Engineer: The target is the anti-sigma factor antagonist, with this sequence: MIIRTELEPSRRVVHLVGRFDAHEAPVFRDVVHPLLTAEFTVLHIDLAQVAFVDSTALSELVRLQKAARAVNGEVILVDVSDPVRVILEITELAPLFTIEQTSAESL

The starting nanobody, numbered sequentially along its chain, is: QLQLVESGGGLVQAGGSMRLSCAASGSISNAIMGWHRQAPGKQRELVAAIRGEKTVYDDSVKGRFTISRDNTKNTVYLQMNSLKVEDTAVYYCARLDFADGGYDYWGQGTQVTVSS

A model of the two together, with the target as the first chain:
């Protein structure tokens, strides 16, 4: 999995590419959790190019959301792919997140 | 500790039907259970999942496959209808557990071969 960070003055965006699984979870935690600070409490996680997640990856996203709420922020999932969306639905984890789409109809 | 054993695979003609079973060594009544498949040369992919009465399906199998379960037998089923050659794969039963740390349990797999 490739992790690319975009550090803007107003927000922080994490772009994920590939399969997010137990093998990738430690790198995700080491790169992404430090991006939550008292000054930057909102993270956008771009999932447009993520075709697979396992239960370890879901647990890391939940852990990240807990960390964000501890600083009165949130994790926003962006452009969730269909395979990942169905997993979020069956696990009942979708309501824990704000989910955004940047489709062609969105401005 | 948890054992998942798939059965019911084999050879079937295109347009035919087949039912896969997955026997669990423990209770599945509160579990998220799923069927995955791995076609030759491809990565393992989700086919269907069930939690209680809620079901989800991959778009490629919607309307043809049905996931179900029998909690009294600790068994999950995959009814496969209108089978296509593209459905040829090893089918795996899985239990998804995302509590603290998260992990998946997998069966050994059962081969499904669809001939034209």
């Amino acid at each position: 999995m490739i992790i690319r960070t975009e550090l803007e003055p107003s927000r922080r965006v994490v772009h994920l590419v590939g399969r997010f699984d137990a093998h990738e979870a430690p790198v995700f935690r080491d790169v992404v959790h430090p991006l939550l600070t008292a000054e930057f409490t909102v993270l956008h996680i771009d999932l447009a190019q993520v075709a697979f997640v396992d239960s370890t990856a879901l647990s890391e996203l939940v852990r990240l959301q807990k960390a964000a709420r501890a600083v009165n922020g949130e994790v926003i999932l962006v452009d969730v792919s269909d395979p990942v969306r169905v997993i979020l639905e069956i696990t009942e984890l979708a309501p824990l997140f704000t989910i955004e789409q940047t489709s062609a109809e969105s401005l | 500790q948890l054992q998942l054993v798939e059965s019911g695979g084999g050879l079937v003609q295109a347009g035919g039907s087949m039912r896969l079973s997955c026997a669990a060594s423990g209770s599945i009544s509160n579990a998220i259970m799923g069927w995955h498949r791995q076609a030759p040369g491809k990565q393992r992919e989700l086919v269907a999942a069930i939690r209680g009465e809620k079901t989800v399906y991959d778009d490629s199998v919607k309307g043809r496959f049905t996931i179900s379960r029998d909690n009294t037998k600790n068994t999950v089923y995959l009814q496969m209808n209108s089978l296509k050659v593209e459905d040829t794969a090893v089918y795996y039963c899985a239990r998804l557990d995302f509590a603290d740390g998260g992990y998946d349990y997998w069966g050994q797999g059962t081969q499904v071969t669809v001939s034209s």

All structures and effects on binding here are computed, not measured.

The first step changes R to M at position 51 and K to H at position 54, both in the binder's CDR2. What happens?

Analyst: The pair is predicted to impair binding severely. In the parent sequence, meaning the best design so far, R51 hydrogen-bonds to the backbone of target I90 and T91 and forms a salt bridge with E92, while binder K54 bonds to the backbone of target E89. The variant cannot be placed reliably on the target. Losing two positive charges beside an acidic patch is a plausible cause, but neither edit can be blamed alone.

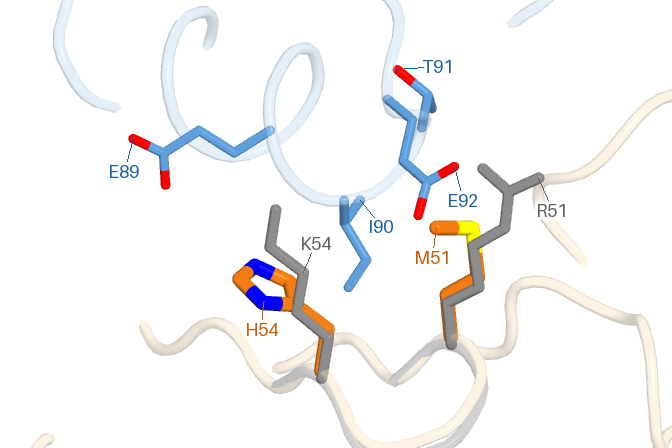
R to M at position 51 and K to H at position 54, overlaid on the earlier pose, with old side chains gray, new ones orange and target E89, I90, T91 and E92 blue. In every panel, a dashed line is a polar contact in that particular model; some don't hold up in repeat predictions, and the text doesn't count them.

Engineer: What about G to P at position 102, in CDR3?

Analyst: By the model, that variant is far less likely to bind. The backbone of binder G102 hydrogen-bonds to target T56 and S59, and with proline no dependable complex emerges. Proline has no backbone NH and restricts how a loop bends, either of which could disrupt this contact.

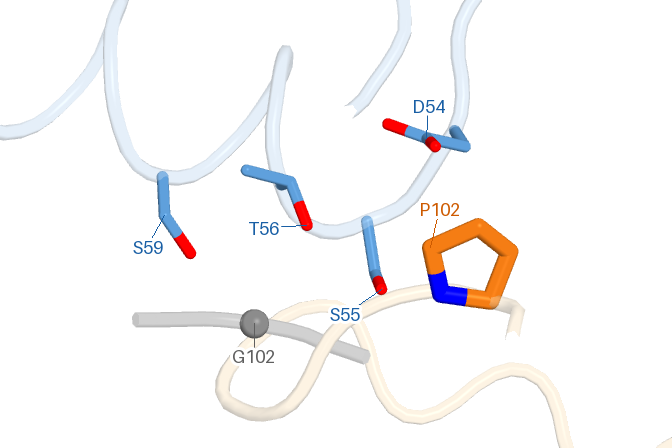
G to P at position 102, overlaid on the earlier pose beside target D54, S55, T56 and S59.

Engineer: And Y to Q at position 103, next door?

Analyst: It is predicted to impair binding. Binder Y103 makes a backbone hydrogen bond to target S55, and the variant's placement is uncertain. Glutamine could offer the same backbone bond, so the contacts leave this loss unexplained.

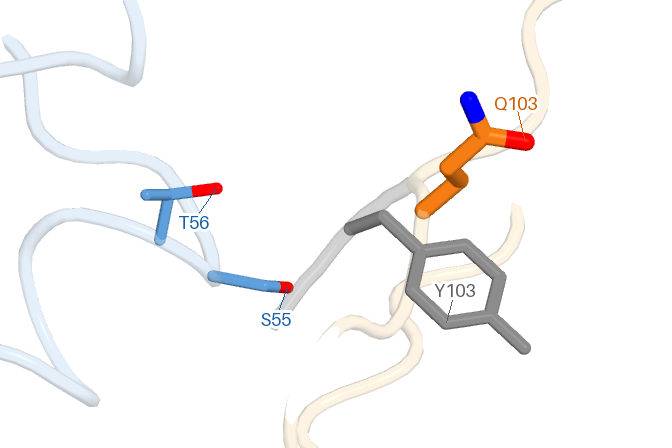
Y to Q at position 103, with target S55 and T56.

Engineer: How does I to V at position 50, in CDR2, fare?

Analyst: Predicted binding is essentially unchanged. Either residue only grazes target I90, so trimming one carbon alters little at the interface. The starting design remains the parent sequence.

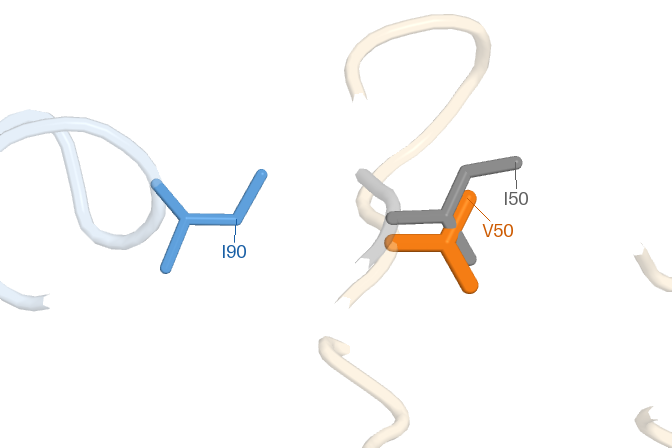
I to V at position 50, with target I90.

Engineer: The next step is D to K at position 97, in CDR3.

Analyst: This edit is predicted to improve binding, and it enters the parent sequence. Both residues make a backbone hydrogen bond to target S55, so the differences lie elsewhere. Binder framework residues H36, E45 and L46 gain contact with target F52, P83 and V86, respectively, while binder Q43, R51 and K54 stop resting against target R19, E92 and E89. The nanobody seems to settle differently, though the contacts do not show why reversing the charge would cause that.

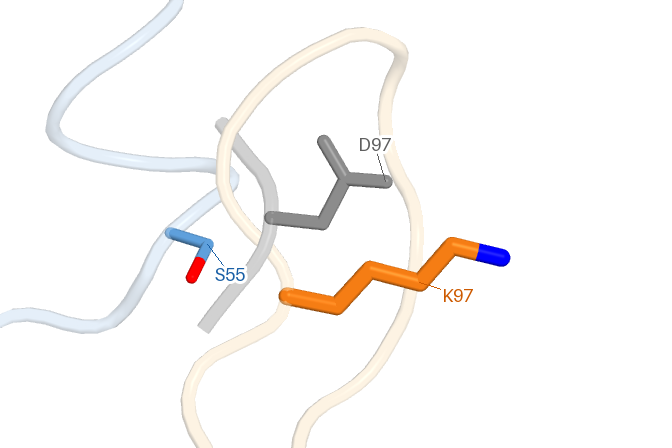
D to K at position 97, with target S55.

Engineer: What does D to W at position 58, in CDR2, do?

Analyst: It makes binding much less likely, by the model. Binder D58 lies against target D82, so removing one of two neighbouring negative charges might seem helpful. Yet the tryptophan variant finds no convincing fit, perhaps because its large ring needs more room than this spot offers.

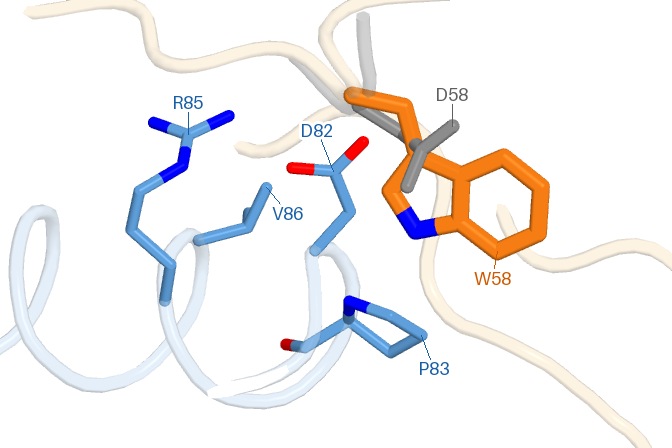
D to W at position 58, with target D82, P83, R85 and V86.

Engineer: And K to T at position 54, on its own?

Analyst: Predicted binding is sharply impaired. Binder K54 reaches the backbone of target E89 with a hydrogen bond and leans on I90. The threonine variant has no trustworthy bound arrangement. A short, neutral side chain probably cannot replace lysine's reach and charge near target E89 and E92.

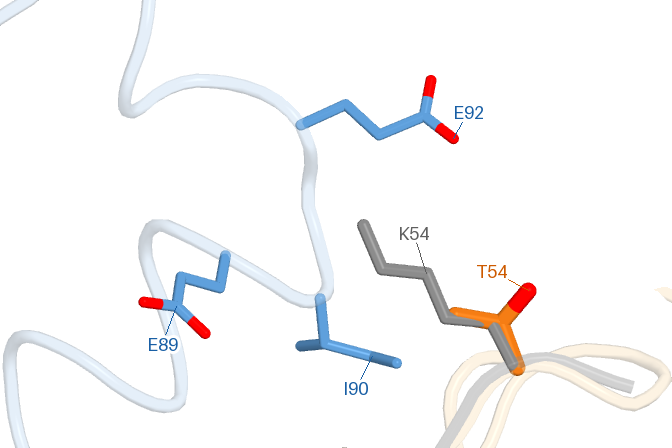
K to T at position 54, overlaid on the earlier pose beside target E89, I90 and E92.

Engineer: What comes of A to L at position 49, also in CDR2?

Analyst: The model finds the nanobody far less likely to bind. The methyl group of binder A49 sits against target I90, and with leucine the complex is no longer well defined. Both are nonpolar, which points to size: leucine may fill space that I90 needs.

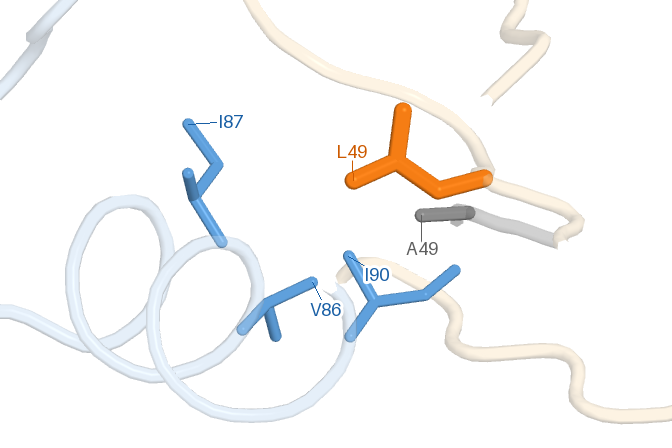
A to L at position 49, with target V86, I87 and I90.

Engineer: How about V to T at position 56, in the same loop?

Analyst: That is predicted to impair binding greatly. Binder V56 nestles against target V86, E89 and I90, whereas the variant cannot be positioned with confidence. Threonine has nearly valine's shape but swaps a methyl for a hydroxyl, so the likely cost is a polar group pressed onto a largely hydrophobic helix face.

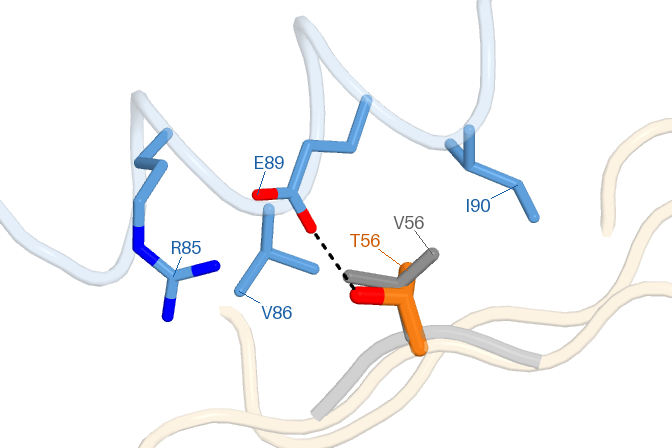
V to T at position 56, with target R85, V86, E89 and I90.

Engineer: And V to P at position 56?

Analyst: With proline the design is more likely to bind, by the model, and it becomes the parent sequence, still carrying K97. P56 keeps contact with target V86 and I90. Binder K54 trades its bond to target E89 and its contact with I90 for a salt bridge with E92, and binder F98 gains contact with target S55. Proline's compact, nonpolar ring seems to suit the helix face, and it may also steady the binder's backbone.

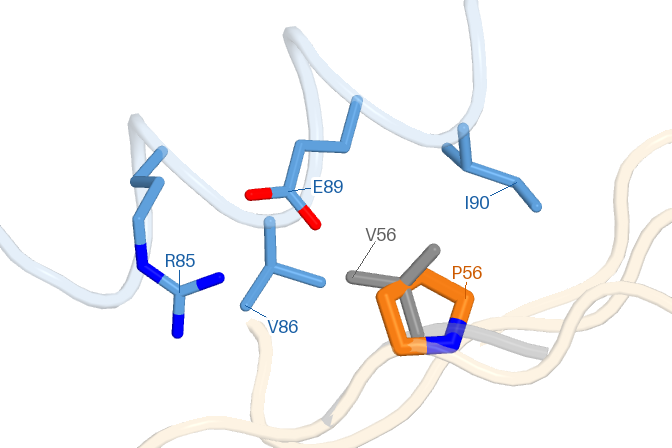
V to P at position 56, with target R85, V86, E89 and I90.

Engineer: The next step combines K to D at position 97 with F to L at position 98, in CDR3.

Analyst: Together they are predicted to improve binding, and both pass into the parent sequence, returning position 97 to its starting residue. K97 has no stable target contact by this stage, and D97 only brushes target S55. Binder F98 touches target S55, L58, S59 and L93, while L98 touches S55, L58 and T91. Elsewhere, binder R51 gains a salt bridge with target E92, binder G102 a backbone bond to target T56, and binder D104 a contact with target D54. The smaller leucine may seat the loop better, but this step does not separate the two edits.

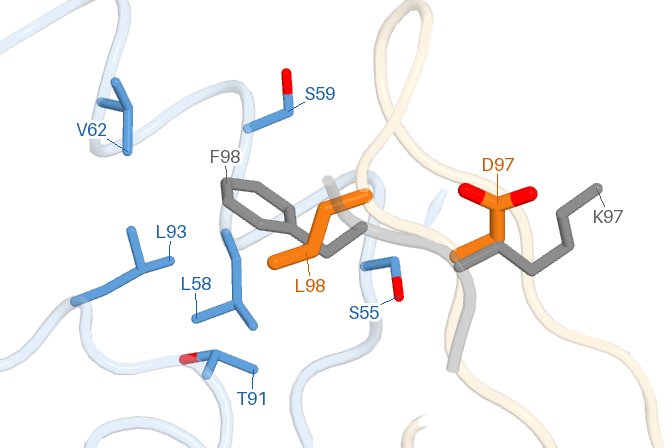
K to D at position 97 and F to L at position 98, with target S55, L58, S59, V62, T91 and L93.

Engineer: What follows from P to L at position 56?

Analyst: Binding is predicted to be impaired, so proline stays. In the current parent sequence P56 touches target V86, E89 and I90, and leucine loses V86. Binder R51 gains a bond to the backbone of target T91, and binder K54 a contact with target I90, but two salt bridges disappear: binder K54 to target E92, and binder D59 to target R85. Taken with the threonine result, this suggests the position needs to be both compact and nonpolar.

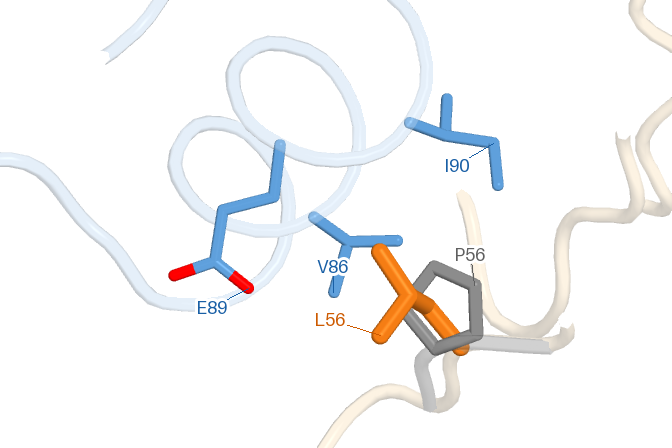
P to L at position 56, with target V86, E89 and I90.

Engineer: What about G to R at position 102?

Analyst: Arginine leaves the design much less likely to bind, by the model. It only skims target S55 and T56, without glycine's backbone bond to T56. Binder R51 also loses its salt bridge with target E92, and binder D104 its contact with target D54. The long side chain may keep the loop from lying close to this helix.

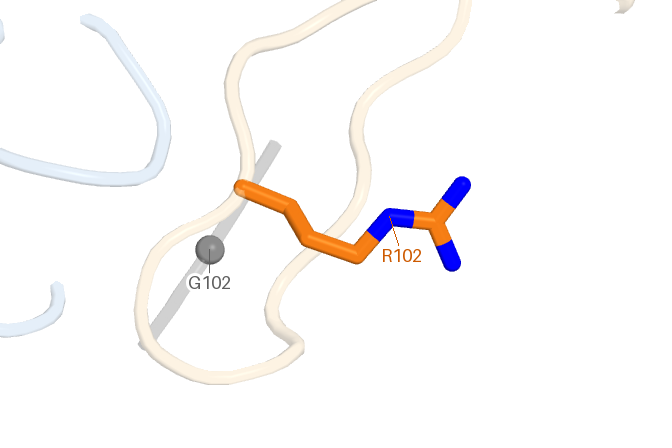
G to R at position 102, with the old binder overlaid on the new pose and no target residue near enough to draw.

Engineer: And Y to K at position 103?

Analyst: It makes no appreciable difference to predicted binding, and the parent sequence keeps tyrosine. Y103 now has only marginal contact with target S55 and T56, and lysine has the same with S55. The aromatic ring seems dispensable here, although the earlier loss with glutamine warns against assuming that any residue will do.

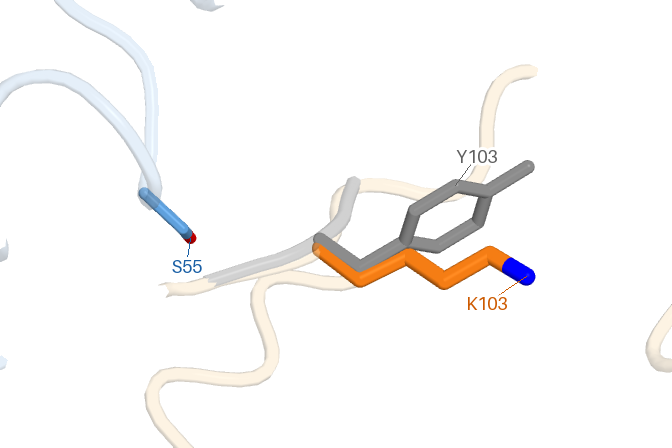
Y to K at position 103, with target S55.

Engineer: The next step pairs I to L at position 50 with Y to R at position 57, in CDR2.

Analyst: The combination is predicted to impair binding heavily. Position 50 stays at the fringe of target I90. Binder Y57 has a backbone hydrogen bond to target R85, whereas R57 makes only glancing contact with D82, R85 and V86. Binder Q43 also loses its contact with target G18 and its bonds to the backbone of Q49 and A51, suggesting a wider shift. The larger local change is at position 57, but an effect of leucine on the nanobody's core cannot be excluded.

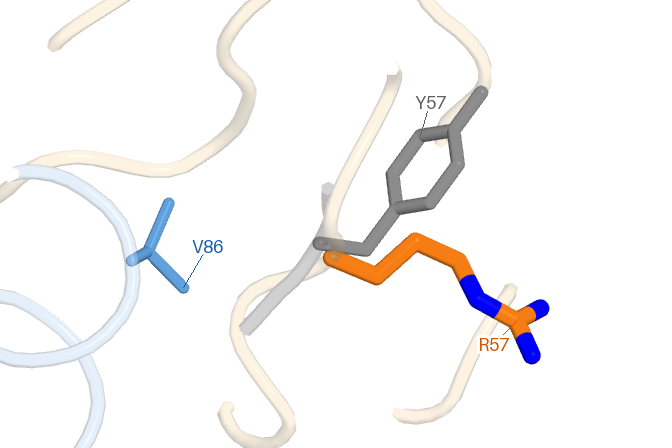
Y to R at position 57, with target V86.

Engineer: How does G to H at position 102 turn out?

Analyst: The variant is less likely to bind, by the model. Histidine touches target S55 and S59 and hydrogen-bonds to both, to S55 through its backbone. However, the bond to target T56 is gone, as is the contact of binder D104 with target D54. The new contacts apparently do not make up for disturbing the loop.

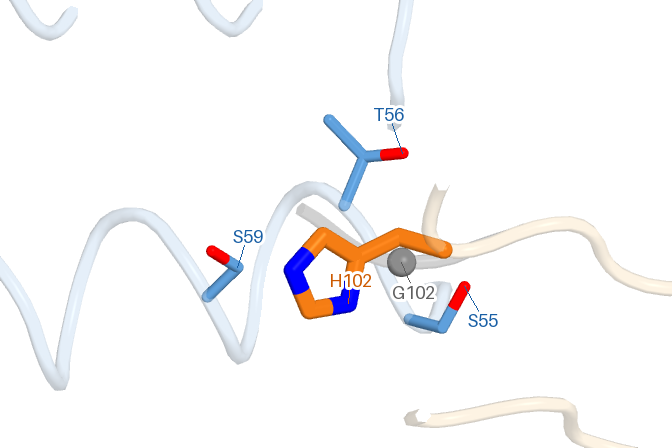
G to H at position 102, with target S55, T56 and S59.

Engineer: What does D to W at position 58 do in the current parent sequence?

Analyst: Once again it is predicted to impair binding severely. This time tryptophan rests against target D82, removing the like-charge pairing, and binder G102 gains a backbone bond to target S59. But binder Q43 lets go of target G18, Q49 and A51. Making room for the ring plausibly pulls the framework away from that patch.

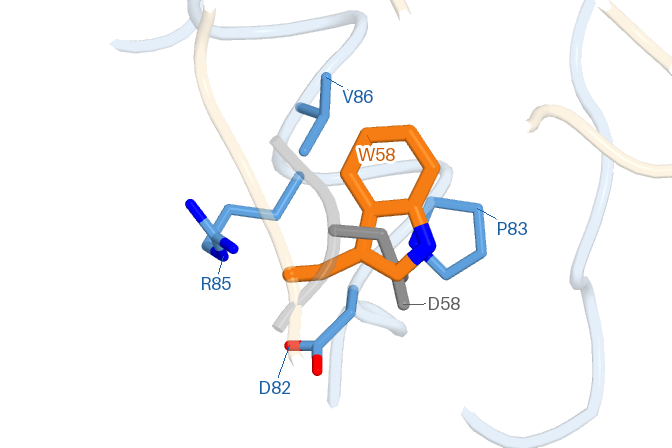
D to W at position 58, with target D82, P83, R85 and V86.

Engineer: And G to T at position 102?

Analyst: Threonine impairs predicted binding. It keeps the backbone bond to target T56 and adds packing there, yet binder D104 loses contact with target D54, as it does with arginine and histidine. Since proline also falls short, the loop probably depends on glycine's small size or backbone freedom.

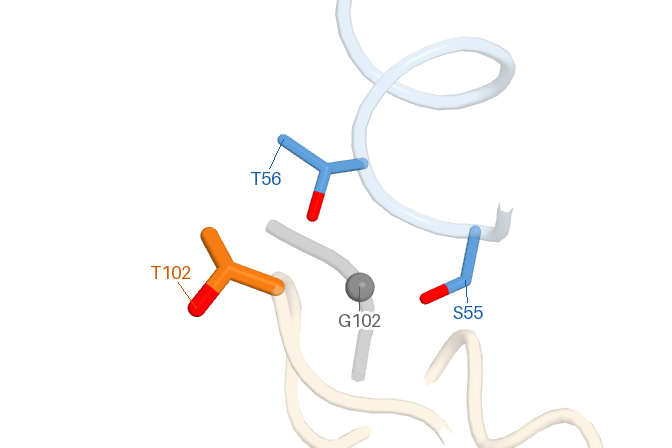
G to T at position 102, with target S55 and T56.

Engineer: What happens with I to S at position 32, in CDR1?

Analyst: By the model, binding becomes far less likely. Binder I32 covers target I90 and T91, while serine scarcely reaches I90, and binder Q43 loses its bond to the backbone of target Q49. A small polar residue probably leaves this hydrophobic spot poorly covered.

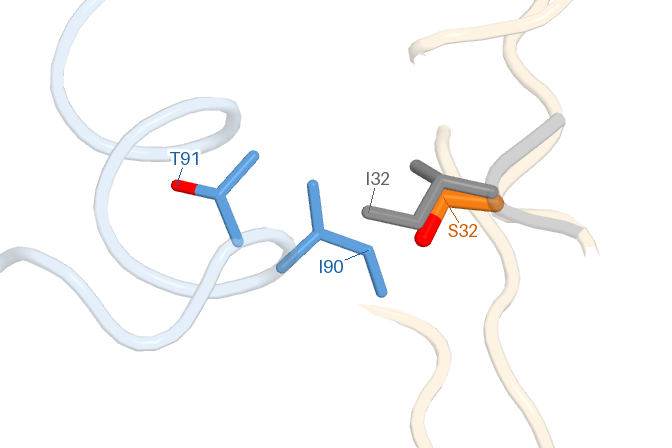
I to S at position 32, with target I90 and T91.

Engineer: Which design comes out best overall?

Analyst: It is the one carrying V to P at position 56 and F to L at position 98, with position 97 back at aspartate. By the model, it is far more likely to bind than the starting design, and its interface is predicted with confidence. Its sequence is: QLQLVESGGGLVQAGGSMRLSCAASGSISNAIMGWHRQAPGKQRELVAAIRGEKTPYDDSVKGRFTISRDNTKNTVYLQMNSLKVEDTAVYYCARLDLADGGYDYWGQGTQVTVSS

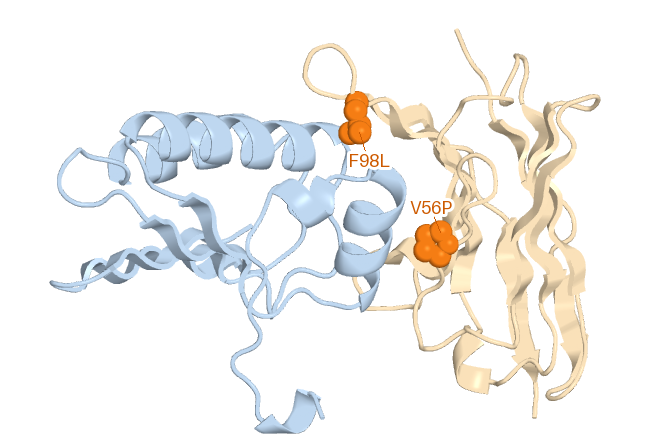
The whole final complex, with the target pale blue, the binder pale orange and the side chains that differ from the start as orange spheres.

Engineer: So what does this target want from a binder?

Analyst: The predictions favor a close nonpolar fit along the target helix bearing V86, I87 and I90. On the binder, that means a substantial hydrophobic side chain at position 32, a very small one at 49 and a compact nonpolar one at 56, where proline does best of those tried. Beside that patch, they favor long, positive side chains at 51 and 54, which both pair with target E92.

In CDR3, they favor glycine at 102, with its backbone bonded to target T56, and leucine at 98, tested only together with D97, against target S55, L58 and T91. Binder D104 adds hydrogen bonds to target S55. The framework shares the modelled interface too: binder Q43 bonds to the target loop at Q49, A51 and F52, binder H36 and W106 lie against target F52, and binder D59 pairs with target R85. None of these supporting residues is tested by an edit.

The predictions argue against extra bulk at binder positions 49, 56 and 58, small polar residues at 32 and 56, removing the positive charges near target E92, and replacing G102. They also favor judging an edit across the whole interface, because a side chain can gain contacts of its own while the binder loses others farther away.